# A helical minibinder against a GAF domain-containing protein

We start with a 67-residue minibinder that lays two helices against its target, a GAF domain-containing protein from Comamonadaceae.

Here is the target: MHDYDQLSEHLKRGGLEAGLKFLNQRVDHRFTAIYRLEDMVLHNVELIDKVDDDFDRSGLQSVPMGDSFCQFVLRDGFFRTSRTTGMEVLNGHPYQSVLESYVGLPLMSAPDKMFGTLCHFDFGEQPLTDEEFEFLQRAARLLPRYLQG

And here is the starting design: SRSPKEKQEVRDVIVGNKQRLDRIAAEIAEMKKNLGKSVTEDELLAAQQQYELIEMILASIKKMLAQ

In silico complex, binder last:
């Protein structure tokens, strides 16, 4: 509850960027992002890179659903892995597209409308505790209030 | 308009959603038998919320396929 109130305050004062920075600081994953799912393609809405503010995001802007871990989020209602088998998630951007860790959750904008996903990811292996995953689930329920469209 | 590959991806998601719902329903039934013993009310609620979430995703995906 304390951390949830902090997230809510960041979102009210600084919008999605501030909220995602708060989420990202809680984990070791390099990236935290929101993607909009539109006609089987994921489009980046917001992305935090805790390592490099000048990171070239062109390879992360749009990803076909079938080429991303988001397909498993859709199928199962979540997806988490601390290590992958080298699956390329970021649409063939080889030096920045091989993810070793991912956690993703659906963002529901209405009872029958999925906006997209909330995720943490990294090129390296990164563990996630069950407690932090549960917090991220609560965050995913809060975030749709701050999404448009 | 969707390619045959994209249509199959949507159908695979629907199948996966239905299979996951069946598994969670079975888990919820078992949790109810053990409520107040090895299962807390909070744990049961979390499972029910997950079930509802997947129902919502399934509804969204079915609407996409129907276009």
């Amino acid at each position: 509850m304390h951390d949830y109130d902090q997230l809510s305050e960041h979102l009210k004062r600084g919008g999605l960027e501030a909220g995602l920075k708060f989420l990202n600081q809680r984990v070791d994953h390099r990236f935290t992002a929101i993607y909009r799912l539109e006609d089987m393609v994921l489009h980046n809405v917001e992305l935090i890179d805790k390592v490099d503010d000048d990171f070239d995001r062109s390879g992360l802007q749009s990803v076909p659903m079938g080429d991303s871990f988001c397909q498993f989020v859709l199928r199962d209602g979540f997806f988490r892995t601390s290590r992958t088998t080298g699956m390329e998630v970021l649409n063939g951007h080889p030096y920045q597209s091989v993810l070793e860790s991912y956690v993703g959750l659906p963002l529901m904008s209405a009872p029958d409308k999925m906006f997209g996903t909330l995720c943490h990811f990294d090129f390296g292996e990164q563990p996630l505790t069950d407690e932090e995953f549960e917090f991220l689930q609560r965050a995913a329920r809060l975030l749709p209030r701050y999404l448009q469209g | 308009s969707r390619s045959p590959k994209e249509k199959q991806e949507v159908r695979d998601v629907i199948v996966g959603n239905k299979q996951r719902l069946d598994r969670i329903a079975a888990e919820i039934a078992e949790m109810k038998k053990n409520l107040g013993k090895s299962v807390t009310e909070d744990e049961l609620l979390a499972a029910q919320q997950q079930y509802e979430l997947i129902e919502m995703i399934l509804a969204s995906i079915k609407k996409m396929l129907a276009q």

On the binder's helix 1, V10 rests against target M40 and V13 against target L74, while N17 hydrogen-bonds to the target backbone at L74 and R75. Helix 2 brings L53, M56 and I57 onto a largely hydrophobic surface formed by target L74, P106, M108, P111 and M114. Salt bridges join binder R2 to target D39, and binder K63 to target D112.

Every structure and every change in binding here is a computed prediction, not a measurement. Each trial mutates the best binder so far, which we call the baseline, and is judged against it.

## Around target R75 and D76

Let's begin on helix 2 with I54→K. This variant is predicted to associate with the target far less readily than the baseline. The isoleucine lies against target D76, so you might expect a lysine to find a salt bridge there, yet the variant has no reliable placement on the target. Perhaps the space is too confined for a long, charged side chain.

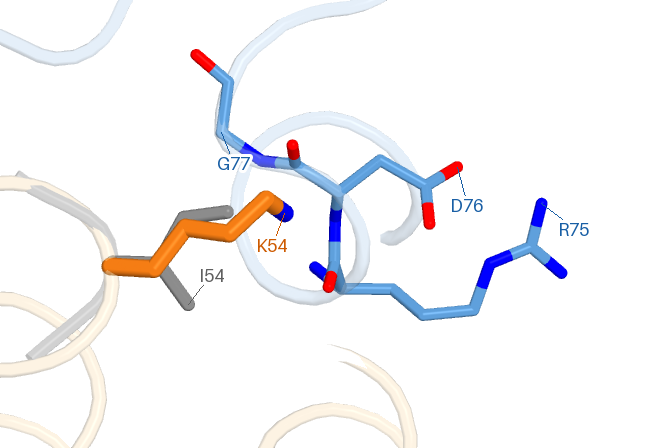
I54→K beside target R75, D76 and G77, with the old side chain in gray, the new one in orange and target residues in blue. In every panel, a dashed line is a polar contact in that particular model; the description keeps to bonds found in a majority of the models.

Across on helix 1, the computed result for N17→F is much weaker binding. The asparagine hydrogen-bonds to the backbone of target L74 and R75, and with phenylalanine no convincing complex emerges. The ring cannot make those bonds, which is a likely cause.

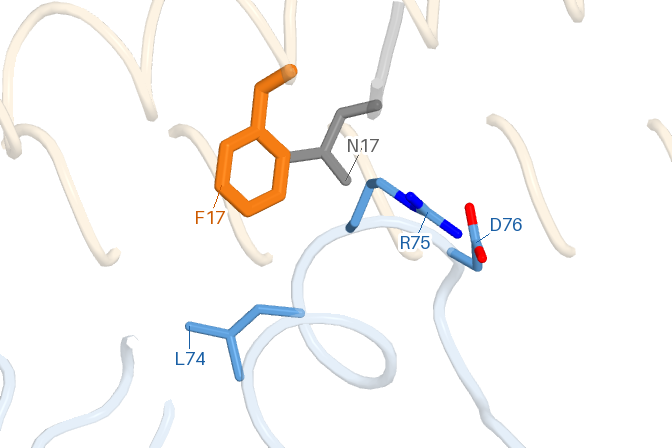
N17→F with target L74, R75 and D76.

## The binding face of helix 2

I57→W is predicted to make binding far weaker. Isoleucine nestles among target L74, P106 and M114, whereas tryptophan leaves the binder's position uncertain. Both are hydrophobic, so the trouble is probably the size and shape of the indole.

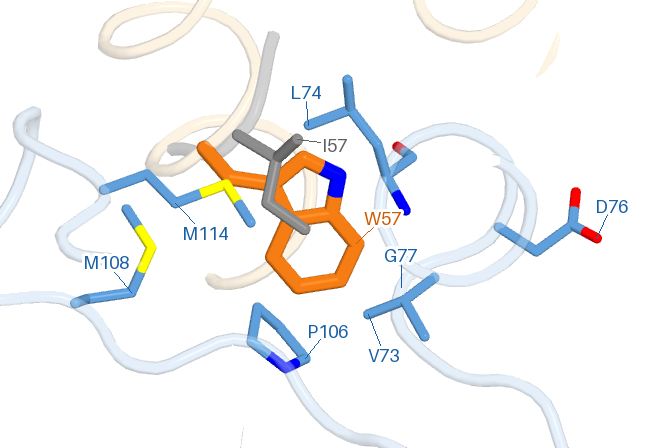
I57→W among target V73, L74, P106, M108 and M114.

Now a pair, R20→K and L53→K. We expect this variant to associate much less readily than the baseline. Binder R20 only grazes target R75 and D76, L53 leans on target P106, and the double mutant has no dependable fit. A charge on that hydrophobic surface is the natural suspect, but we cannot separate the two mutations.

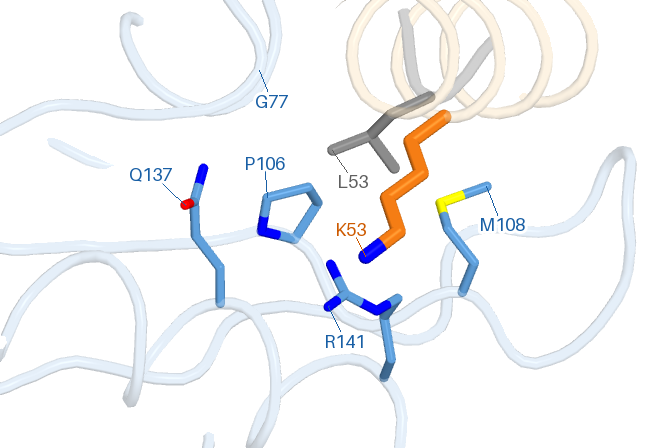
L53→K, laid onto the baseline's pose, near target P106, M108, Q137 and R141.

For R2→V with Q50→A, the computation gives much weaker binding. In the baseline, R2 forms its salt bridge with target D39, and Q50 hydrogen-bonds to the backbone of target D76. Neither replacement side chain can do such work, and no clear binding mode remains. Either loss could be responsible, or both.

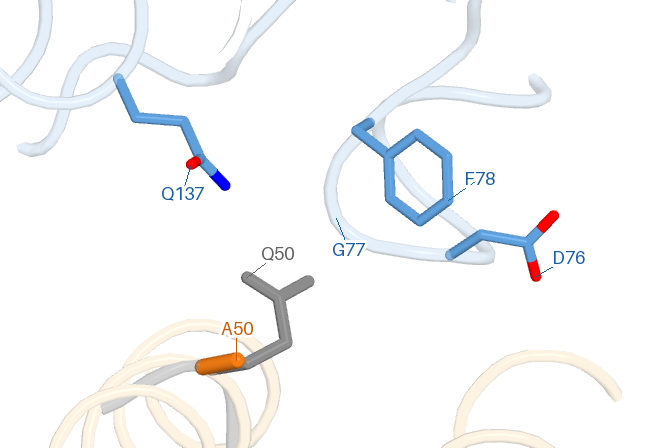
Q50→A, superimposed on the baseline's pose, with target D76, G77, F78 and Q137.

I57→V makes the modelled binding weaker. Valine, one carbon shorter, still touches target L74 and P106 but no longer reaches M114. The penalty is milder than for tryptophan, which suggests that underfilling this site costs less than overfilling it.

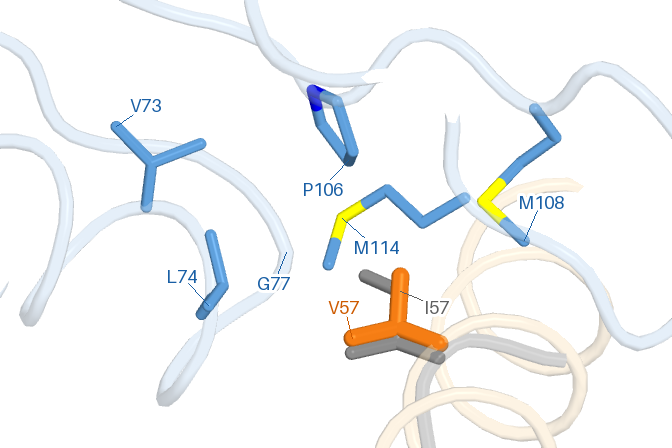
I57→V with target L74, P106 and M114.

Further along the helix, the S60→W variant is predicted to engage the target far less readily. Serine sits against target K113 and M114 and hydrogen-bonds to the M114 backbone. With tryptophan, the binder cannot be placed with any certainty. The chains approach closely here, and an indole may hold them apart.

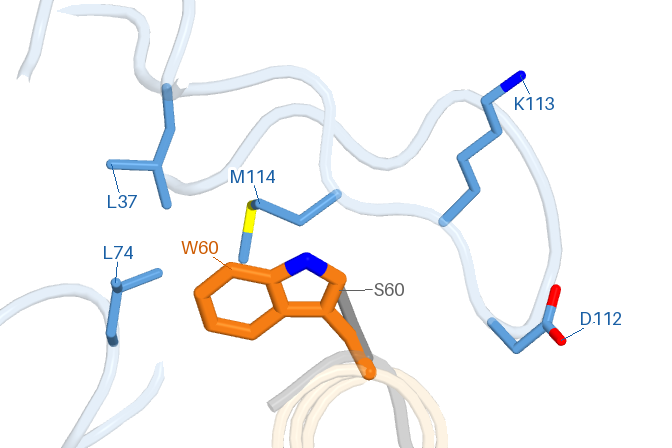
S60→W near target L37, D112, K113 and M114.

Back at position 57, the computed outcome of I57→Y is a large loss of binding. Isoleucine's contacts with target L74, P106 and M114 give way to an ill-defined complex. Tyrosine and tryptophan together suggest a site that suits an aliphatic side chain and has little room for a ring.

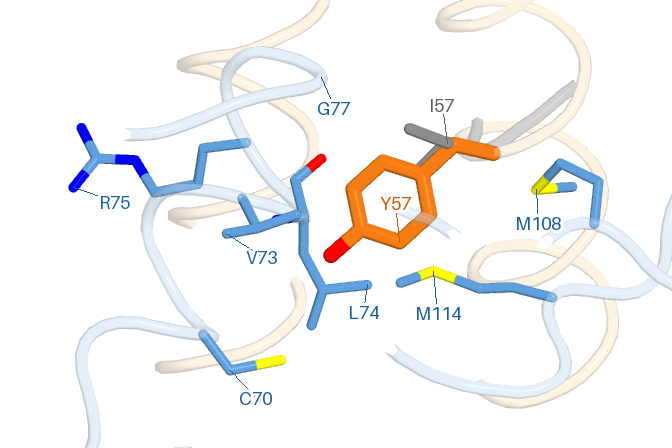
I57→Y, laid onto the baseline's pose, among target V73, L74, M108 and M114.

Together, K5→R and L53→W are predicted to make binding much weaker. Binder K5 has no lasting contact with the target, L53 meets target P106, and the variant yields no trustworthy arrangement. Crowding at position 53 seems the likelier cause, although neither trial at that position changes it alone.

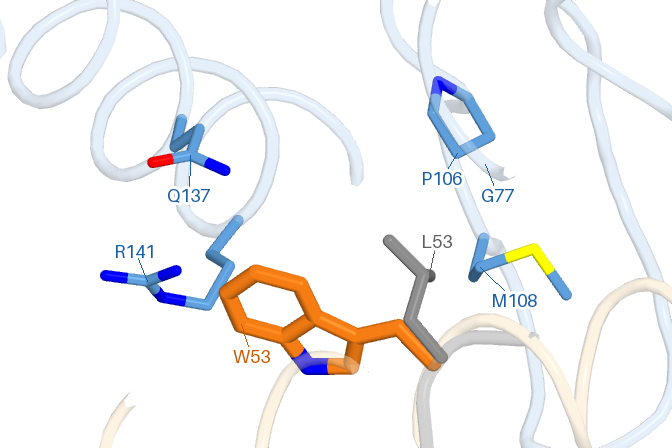
L53→W, superimposed on the baseline's pose, with target P106, M108, Q137 and R141.

## Along the target helix from Q71 to D76

Still working from the starting design, we try I54→N. The variant is predicted to associate more readily than the baseline. Where isoleucine simply rests on target D76, asparagine hydrogen-bonds to its backbone, and elsewhere binder R2 gains a contact with target M40. A compact, neutral amide seems to match this polar spot better than either isoleucine or lysine. We carry N54 forward.

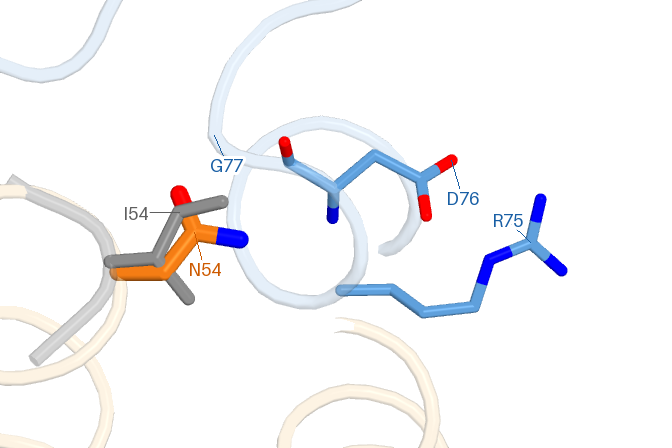
I54→N beside target R75, D76 and G77.

For V13→L, the computed result is tighter binding. Valine reaches only target L74, while leucine keeps that contact and extends to target M65, Q71 and R75. Its extra length probably fills space that valine leaves empty. Remember that even glutamine and arginine have carbon stems for a leucine to lie against. L13 joins N54 in the baseline.

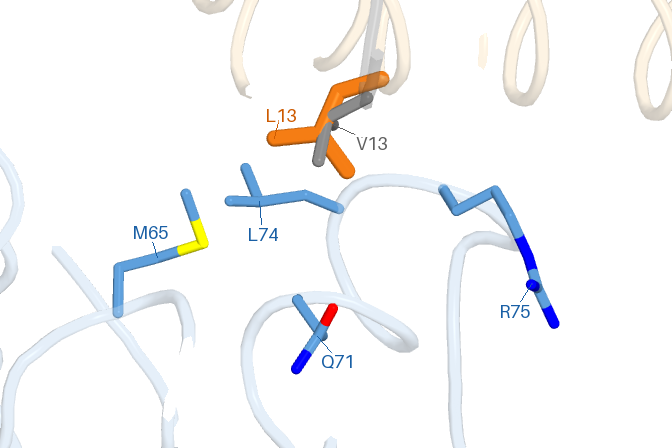
V13→L among target M65, Q71, L74 and R75.

Combining N54→H with A59→Y makes predicted binding far weaker. Beforehand, N54 bonds to the backbone of target D76 and A59 touches target D112; afterward, the binder has no well-defined position. Histidine may miss the amide's geometry, or tyrosine may crowd the target's loop. This trial cannot tell us which.

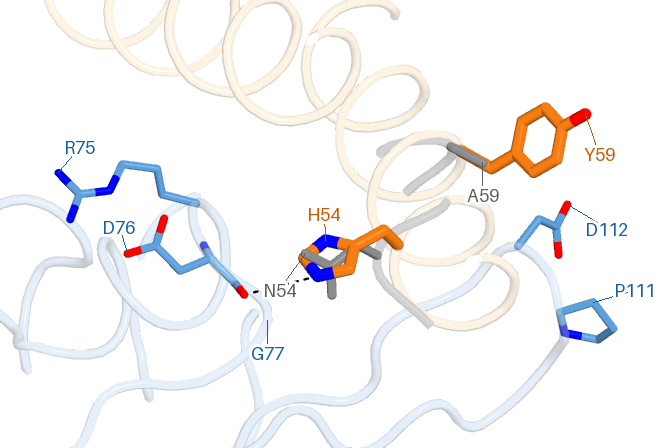
N54→H and A59→Y with target R75, D76, G77, P111 and D112.

The N17→E variant is expected to associate far less readily. In the current baseline, N17 hydrogen-bonds to the backbone of target L74, and glutamate gives no credible complex, even with target R75 nearby. An amide can donate a hydrogen bond to a backbone carbonyl and a carboxylate cannot, which plausibly explains the difference.

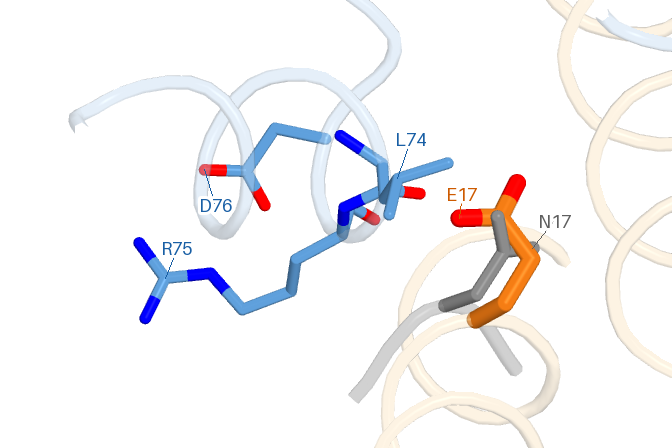
N17→E beside target L74, R75 and D76.

What about N17→L? The computation shows much weaker binding, and this time we have contacts to inspect. Leucine lies against target R75, but the bond to target L74 is gone. Binder R2 and E6 also lose touch with target M40, and binder L13 with target M65. Leucine is close to asparagine in size, so the common thread across phenylalanine, glutamate and leucine appears to be the missing hydrogen-bond donor.

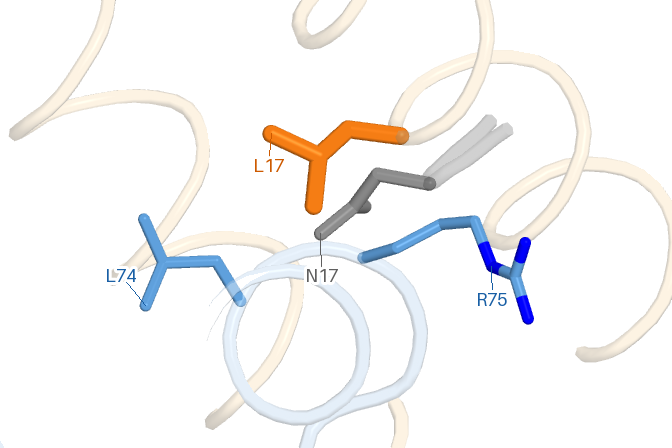
N17→L with target L74 and R75.

N17→F paired with I57→E is predicted to weaken binding greatly. The baseline has N17 bonded to target L74 and I57 against target L74 and P106, while the variant's placement is unresolved. Burying a carboxylate is usually costly, but N17→F already carries a large penalty alone, so we learn little about the glutamate.

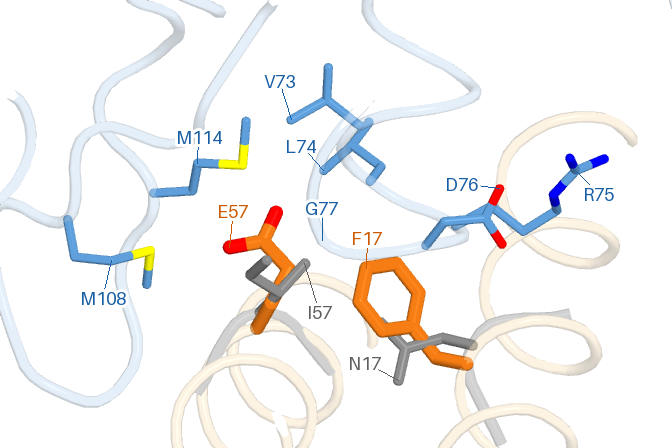
I57→E and N17→F, laid onto the baseline's pose, with target L74, R75, D76, M108 and M114.

With L13→E, the binder is predicted to associate much less readily than the baseline. Leucine spans target M65, Q71, L74 and R75, and glutamate produces no reliable fit. Leucine ranks above both valine and glutamate, so this position seems to need reach and nonpolar character together.

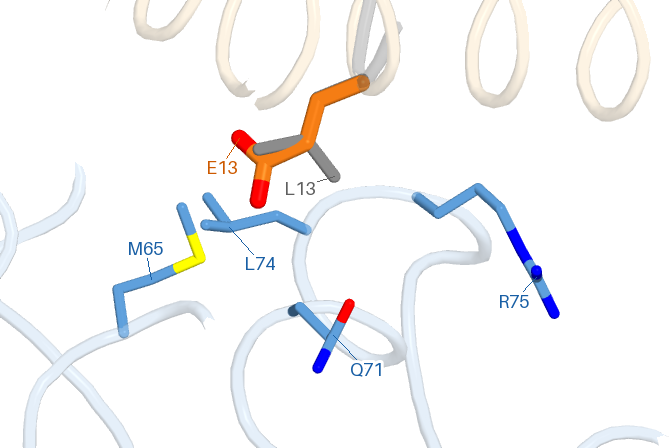
L13→E, superimposed on the baseline's pose, among target M65, Q71, L74 and R75.

## The flanks of the interface

For S60→V, computed binding is essentially unaltered. Valine gives up the hydrogen bond to the backbone of target M114, stays against K113 and M114, and adds target D112. Meanwhile, binder M64 shifts from target L37 to target M65. The new packing may offset the lost bond, or the bond may matter little. Recalling tryptophan, size looks more important here than polarity. The baseline keeps its serine.

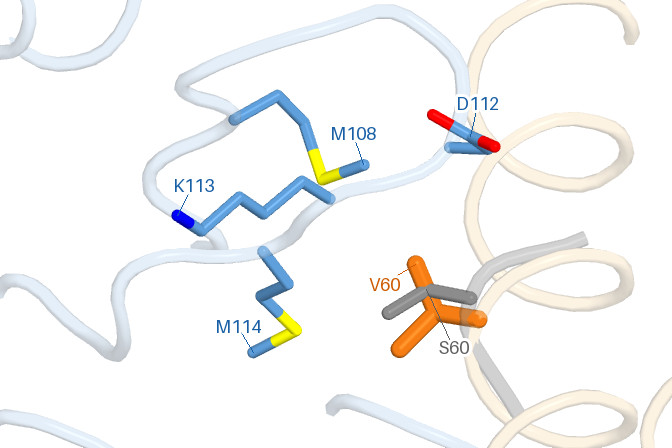
S60→V near target M108, D112, K113 and M114.

On helix 1, V10→L with R20→T makes predicted binding stronger. Leucine contacts target M40, as valine does. At position 20, arginine rests against target D76; threonine keeps that contact and hydrogen-bonds both to D76 and to the backbone of target R75. Binder R23 also gains a salt bridge with target D76, while binder K63 loses its packing against target D112 but retains the salt bridge. The new polar network is an attractive explanation, though the larger leucine may contribute and neither mutation is tested alone. We keep both.

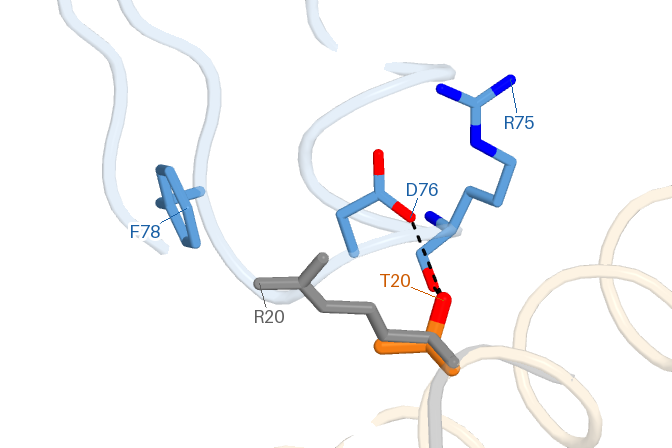
R20→T beside target R75, D76 and F78.

## The interface as a whole

The best design overall carries V10→L, V13→L, R20→T and I54→N. It is predicted to bind far more strongly than the starting design, and its interface is modelled with confidence.

Here is its sequence: SRSPKEKQELRDLIVGNKQTLDRIAAEIAEMKKNLGKSVTEDELLAAQQQYELNEMILASIKKMLAQ

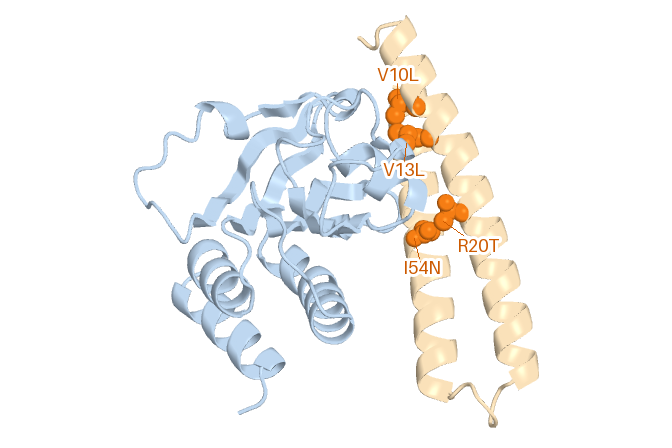
The whole final complex, with the target in pale blue, the binder in pale orange and the side chains that differ from the start as orange spheres.

So what does this target want from a binder? The predictions favor well-fitted aliphatic side chains around target L74: leucine at binder position 13, and isoleucine at 57, where it also reaches target P106 and M114. Binder L10, L53, M56, I61 and M64 extend that hydrophobic face, although their individual contributions are untested.

Along target L74, R75 and D76, the predictions favor short, neutral side chains that hydrogen-bond to the backbone. That means asparagine at binder positions 17 and 54, and possibly threonine at 20, whose benefit we see only alongside leucine at 10. Binder position 60 does best kept small, with serine and valine about equal.

They disfavor aromatic bulk at binder positions 57 and 60, a shortened side chain at 57, glutamate at 13 and lysine at 54. And at position 17, every replacement tried, whether aromatic, acidic or aliphatic, comes at a large cost in predicted binding.